User: A tryptophan stands out in a helical patch on EACC1, an effector-associated constant component from an unclassified Streptomyces. I have a 94-residue minibinder for that site.

Target: MSSHTYAIRVGGDSGGEDLRRLAQWLRDDEYVGEAGALSFEAGPPVEGAMGAAFDLIQFCVDSGFQTANLILAVSLWRGTRSVPPEVTIERDGVRIEVRGADPDTVARLAARLENG

Starting binder: NRDGNFIAVIRLAVAQLEQQLEALKKLIDEDGDEEAKEFYKELKKLIKKLEKKEEEVKNPKNPPSEDERQDLLKEFLKLTRKVQGYIKKKKKKQ

Folding the sequences together gives this model.
């Protein structure tokens, strides 16, 4: 089976602006941006809901993509923000929260998503 | 705050590049690997750039812009991944 799908969510604030900035950062990342397709998914329509039409980034890649590279890219992006938002990544029902950029933490989070 | 988080990321980036320097030094010393020598120079240059930026952030009259921070971290990502791929390739040949 040749593909995996990651769901990436940004917590806090409306999520719309940060989600778009994160998507652009990931598209600009030579490894992540070349490995797969990024798209936005909208949440269910809700009367009076914010124009935050997008709840998450969906990232679809072929097998062979290394999850640690996605986590590292997200962690570094968080380090560029004045108030780093919580970012969650989910694959195959396993969910992790990105908070730090240290190699050991990145590797543990990658293993959880890949072994789950 | 942004400055504390950025400094933490810089320090982790430097630590990762220093680990890669050690791996490259082994390739240089054991195999006379000329491409490893070139990567070694690139890594040392980037480490100095990261350390200089850390000092600028700690004592800012004009702190680096968001774009400058992002460009530096993109430079780090590009180099560290290229070097890691090279090191893995050399281990396969071993």
């Amino acid at each position: 089976m040749s593909s995996h799908t990651y769901a990436i969510r940004v917590g806090g604030d409306s999520g719309g602006e940060d989600l778009r900035r994160l998507a652009q950062w990931l598209r600009d990342d030579e490894y992540v941006g070349e490995a797969g397709a990024l798209s936005f998914e909208a949440g269910p329509p809700v009367e009076g809901a914010m124009g935050a039409a997008f709840d998450l980034i969906q990232f679809c890649v072929d097998s062979g993509f290394q999850t640690a590279n996605l986590i590292l890219a997200v962690s570094l992006w968080r380090g560029t923000r004045s108030v780093p938002p919580e970012v969650t990544i989910e694959r195959d029902g396993v969910r992790i929260e990105v908070r730090g950029a240290d190699p050991d933490t990145v590797a543990r989070l990658a293993a959880r998503l890949e072994n789950g | 705050n942004r400055d504390g988080n950025f400094i933490a990321v810089i320090r982790l980036a430097v630590a990762q590049l220093e680990q890669q320097l050690e791996a490259l030094k082994k390739l240089i010393d054991e195999d006379g690997d000329e491409e490893a020598k070139e990567f070694y120079k690139e890594l040392k240059k980037l480490i100095k750039k990261l350390e200089k930026k850390e000092e600028e952030v700690k004592n800012p009259k004009n702190p680096p812009s968001e774009d400058e921070r992002q460009d530096l971290l993109k430079e780090f990502l590009k180099l560290t991944r290229k070097v890691q791929g090279y090191i893995k390739k050399k281990k396969k040949k071993q």

How are its mutants judged?

Model: Structures and binding effects alike come from computation, not measurement. Each mutant is built on the best design so far and compared with it.

User: What does E66Y/R81Q do? Binder Glu66 forms a salt bridge with target Arg81, while binder Arg81 pairs with target Asp29 and contacts Tyr31 and Asn69.

Model: Predicted affinity falls sharply, and no reliable pose emerges. Losing both salt bridges may be responsible.

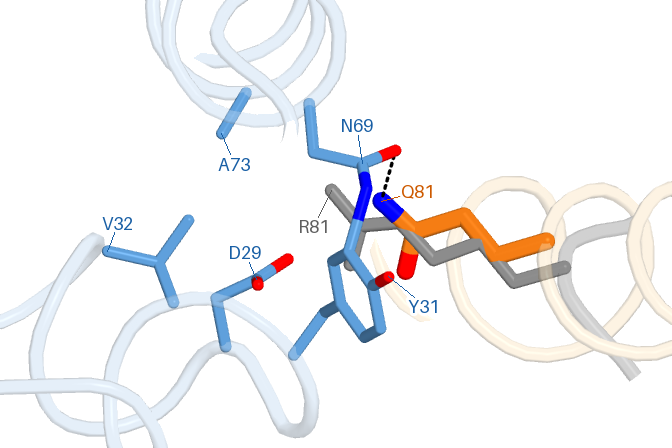
R81Q near target Asp29, Tyr31 and Asn69, with the old side chain gray, the new one orange and the target blue. Each close-up shows one of several predicted models, with close polar atoms joined by dashes; the text follows the consensus of the predictions, so the two can differ.

User: And F76Y? Binder Phe76 rests against target Leu76.

Model: It is predicted to be beneficial and is kept. Tyrosine preserves that hydrophobic contact, though nothing in the contacts explains the gain.

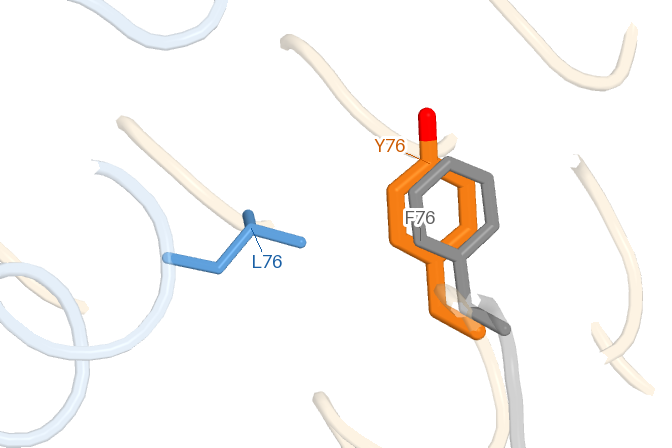
F76Y beside target Leu76.

User: What about E66D/L73Y? Binder Glu66 now pairs with target Arg21 and Arg81, and binder Leu73 touches target Gly79.

Model: It underperforms badly in silico, with no dependable pose. Aspartate may be too short for the arginines, or tyrosine's hydroxyl may be awkward to bury.

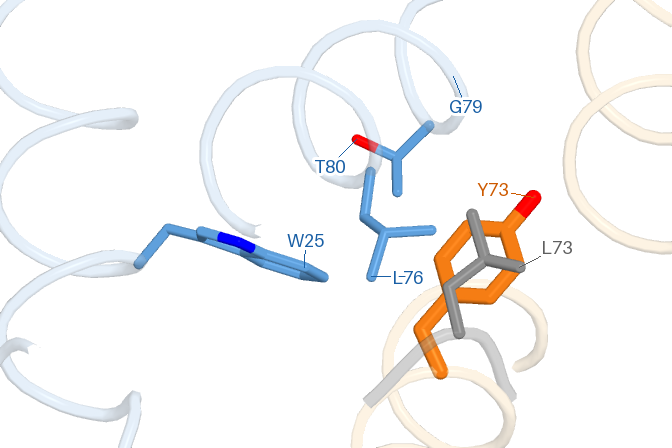
L73Y near target Trp25, Leu76, Gly79 and Thr80.

User: And K74R/L77M? Binder Lys74 meets target Trp25 and Asp28; binder Leu77 meets target Leu72, Ala73 and Leu76.

Model: Predicted affinity decreases. Arginine keeps lysine's contacts, while methionine leaves target Leu72 and reaches Trp25 and Asp29. Branched leucine may fit better, but either mutation could be responsible.

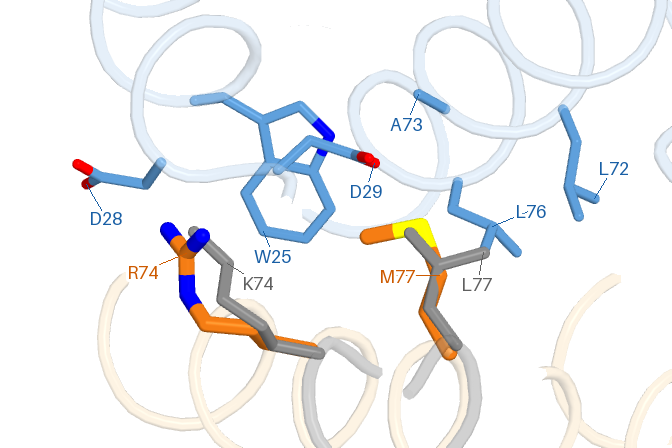
K74R/L77M among target Trp25, Asp28, Asp29, Leu72 and Leu76.

User: How does L73F/R81F fare? Binder Leu73 touches target Gly79, and binder Arg81 contacts target Asp29, Tyr31 and Asn69.

Model: Predicted affinity rises, and both mutations carry forward. Binder Phe73 covers target Trp25, Leu76, Gly79 and Thr80, while binder Phe81 lies against target Asp29, Tyr31, Asn69 and Leu72. The binder's first helix also gains contacts. Broader packing seems to outweigh the lost salt bridge, though neither ring can be credited alone.

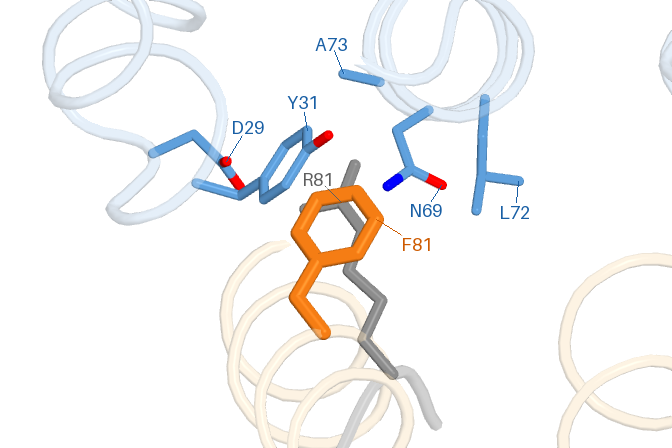
R81F near target Asp29, Tyr31, Asn69 and Leu72.

User: And K91R? Binder Lys91 has no lasting contact with the target.

Model: It is predicted to be neutral, so lysine stays. Arginine finds no steady partner either.

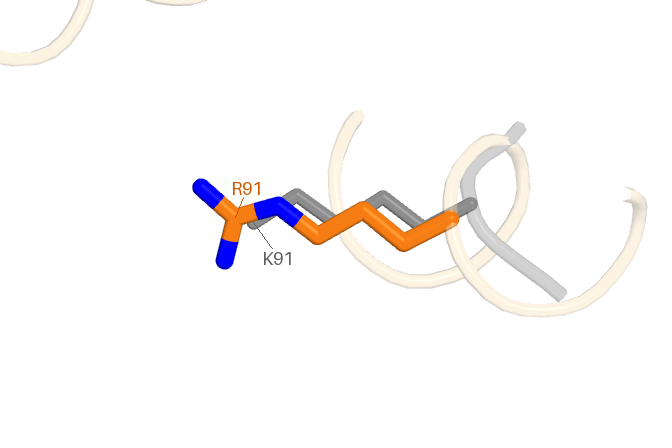
K91R, with no target residue near enough to draw.

User: What about F6L/R69A? Binder Phe6 grazes target Gly79, and binder Arg69 leans on target Thr80.

Model: This pair outperforms in silico and becomes the best design so far. Both contacts persist, and binder Gln70 gains a hydrogen bond to target Thr80, although two other contacts go. Smaller side chains may let the helices settle differently.

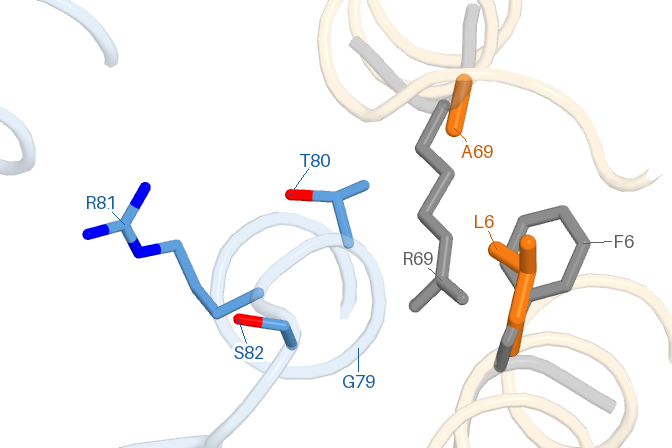
F6L/R69A beside target Gly79, Thr80, Arg81 and Ser82.

User: And Q16L/A69R? Binder Gln16 touches target Pro103, and binder Ala69 touches target Thr80.

Model: Predicted affinity drops steeply. The pose is too uncertain for contacts to show why.

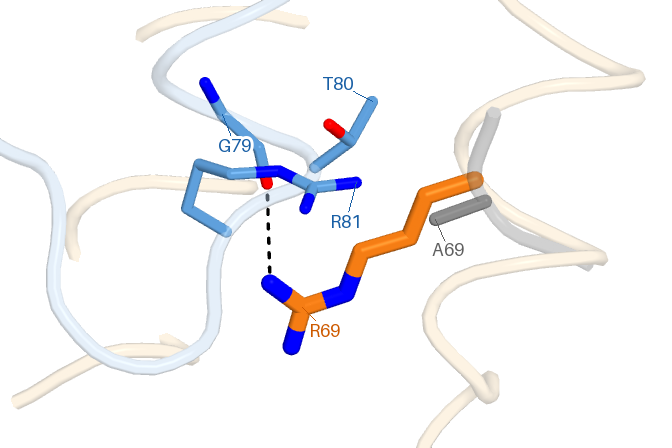
A69R near target Gly79, Thr80 and Arg81.

User: What does L6Y/Q70E do? Binder Leu6 skims target Gly79; binder Gln70 lies against target Trp25 and Thr80, hydrogen-bonding to the latter.

Model: It is predicted to be strongly deleterious. Glutamate trades the hydrogen bond for a salt bridge to target Arg81, and tyrosine still only skims Gly79. Binder Leu12 loses target Leu72, Pro103 and Val106, suggesting that the first helix shifts away.

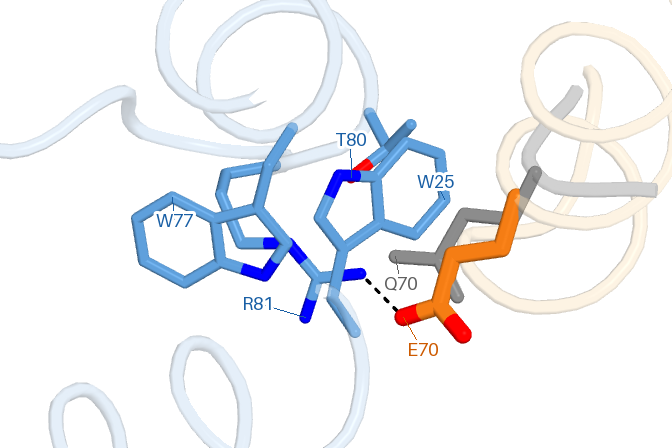
Q70E near target Trp25, Thr80 and Arg81.

User: And Q70E/T80F? Binder Gln70 has those same partners, while the binder's own Thr80 has no steady one.

Model: It underperforms in silico, even though glutamate pairs with target Arg21 and Arg81 and phenylalanine reaches target Leu72. The hydrogen bond to target Thr80 goes, as do binder Tyr76's contact with target Leu72 and binder Lys78's salt bridge to target Glu30. The new contacts apparently fail to compensate.

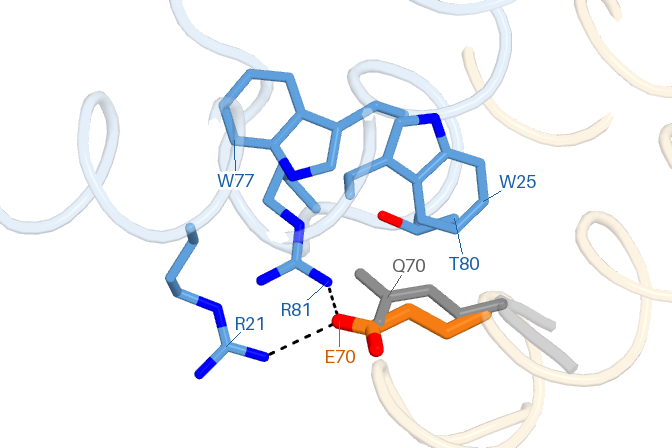
Q70E near target Arg21, Trp25, Thr80 and Arg81.

User: What about L77Y? Binder Leu77 sits among target Trp25, Leu72, Ala73 and Leu76.

Model: Predicted affinity falls drastically, leaving no credible pose. This hydrophobic hollow is probably too tight for a large ring with a polar tip.

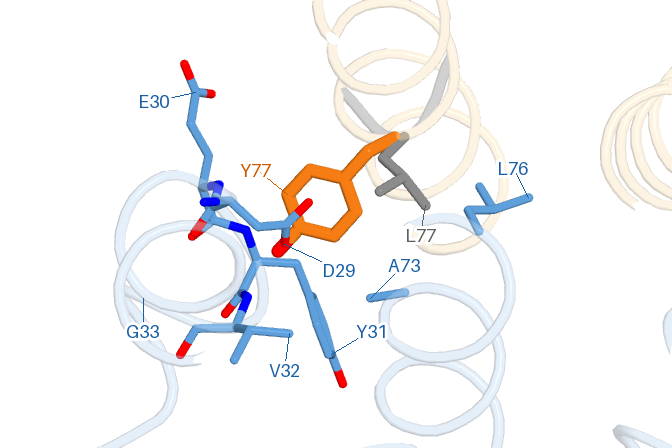
L77Y laid onto the earlier pose, near target Asp29, Tyr31, Ala73 and Leu76.

User: And A69R alone, where binder Ala69 touches target Thr80?

Model: Predicted affinity is essentially unchanged, and alanine stays. Arginine hydrogen-bonds to the backbone of target Gly79 and Arg81, perhaps offsetting the contacts that binder Gln70 and Phe73 lose with target Thr80. This hints that F6L supplied the earlier gain.

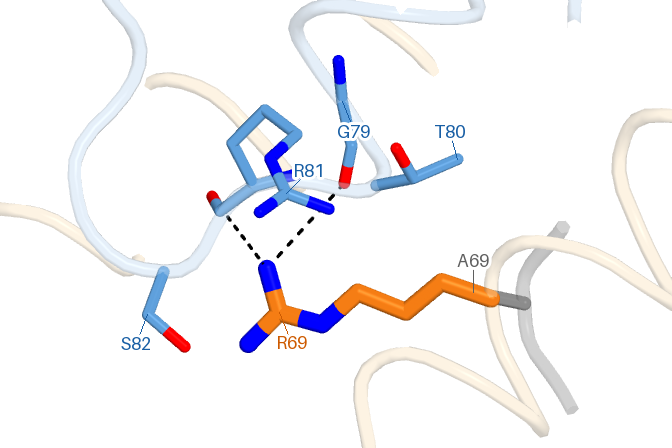
A69R beside target Gly79, Thr80, Arg81 and Ser82.

User: How about Q70M/K88E? Binder Gln70 contacts target Trp25 and Thr80, and binder Lys88 brushes target Gln66.

Model: Predicted affinity decreases greatly. Methionine keeps the packing but cannot replace the hydrogen bond, while glutamate still only brushes target Gln66. Contacts with target Asn69, Pro103 and Val106 also go. Every mutant replacing binder Gln70 underperforms in silico, suggesting its amide matters, but each carries a second mutation.

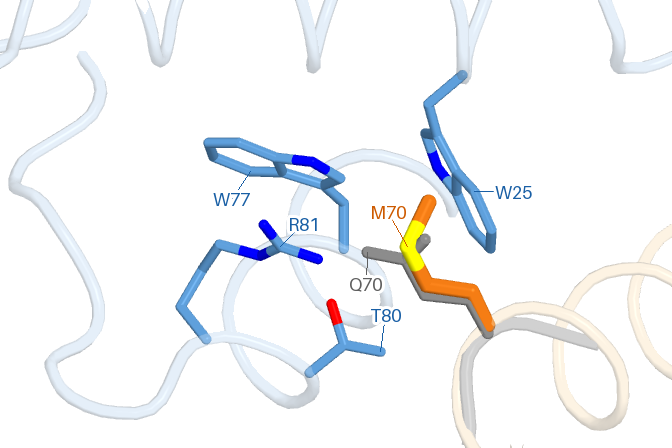
Q70M near target Trp25, Thr80 and Arg81.

User: And A8V/F73L? Binder Ala8 grazes target Ala101, and binder Phe73 spans target Trp25, Leu76 and Thr80.

Model: It is predicted to be highly deleterious. Leucine retains only target Thr80, valine finds no steady partner, and the binder's first helix loses packing. The ring probably fills space that leucine cannot, though valine may share the blame.

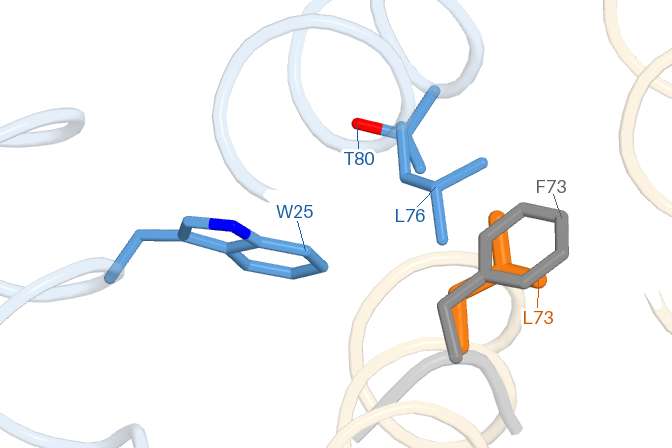
F73L near target Trp25, Leu76 and Thr80.

User: What does E66K do? Binder Glu66 forms a salt bridge with target Arg81.

Model: Predicted affinity plunges, and no convincing pose remains. A positive charge facing target Arg81 and nearby Arg21 likely turns attraction into repulsion.

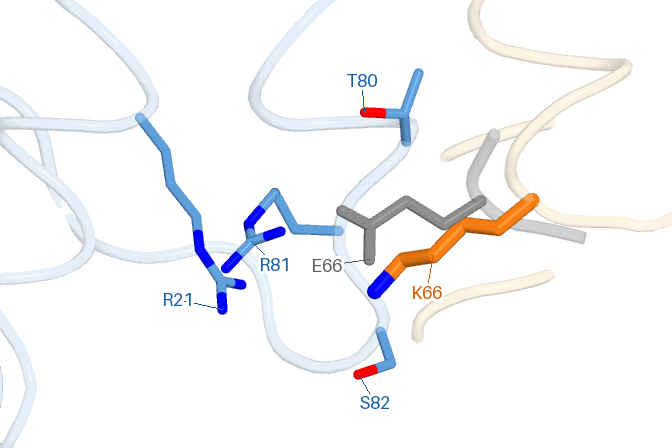
E66K laid onto the earlier pose, near target Arg21 and Arg81.

User: And Q16L alone, where binder Gln16 touches target Pro103?

Model: It is predicted to be neutral and is not kept. Leucine adds a contact with target Leu72, to no evident benefit. Q16L and A69R are thus each tolerated alone but not together, which the contacts don't explain.

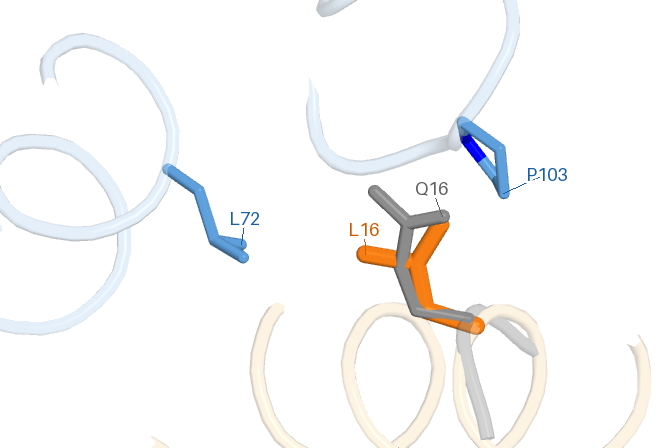
Q16L beside target Leu72 and Pro103.

User: Which design comes out best, and what does this target want?

Model: The best carries F6L/L73F/R69A/F76Y/R81F, with a confidently modelled interface and predicted affinity far above the start.

Final binder: NRDGNLIAVIRLAVAQLEQQLEALKKLIDEDGDEEAKEFYKELKKLIKKLEKKEEEVKNPKNPPSEDEAQDLFKEYLKLTFKVQGYIKKKKKKQ

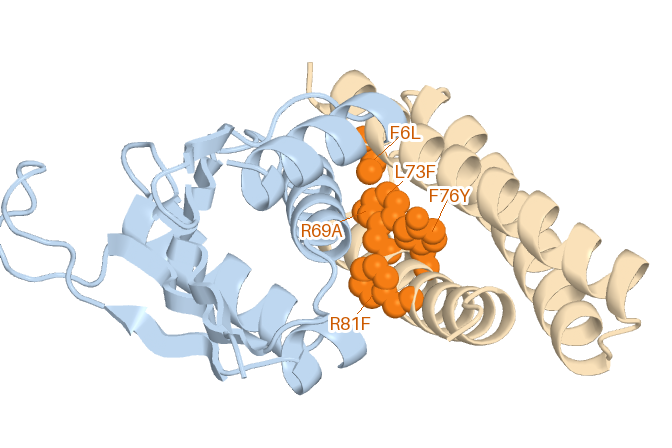
The final complex, with the target pale blue, the binder pale orange and the changed side chains as orange spheres.

The predictions favor a hydrophobic face on the binder's third helix: Phe73 and a compact Leu77 against target Trp25 and Leu76, with Tyr76 and Phe81 reaching target Leu72. From the first helix, binder Leu12 adds packing around target Pro103 and Val106.

At the edges, they favor binder Glu66 opposite target Arg81, a neutral Gln70 hydrogen-bonding to target Thr80, and binder Lys74 and Lys78 facing target Asp28 and Glu30. Binder positions 16, 69 and 91 tolerate the single changes tried.

They argue most clearly against a positive charge at binder position 66 and a bulky ring at 77, and more tentatively against shrinking Phe73, replacing Gln70 or putting a ring at 6. Extra contacts need not raise predicted affinity, and separately harmless mutations may not combine.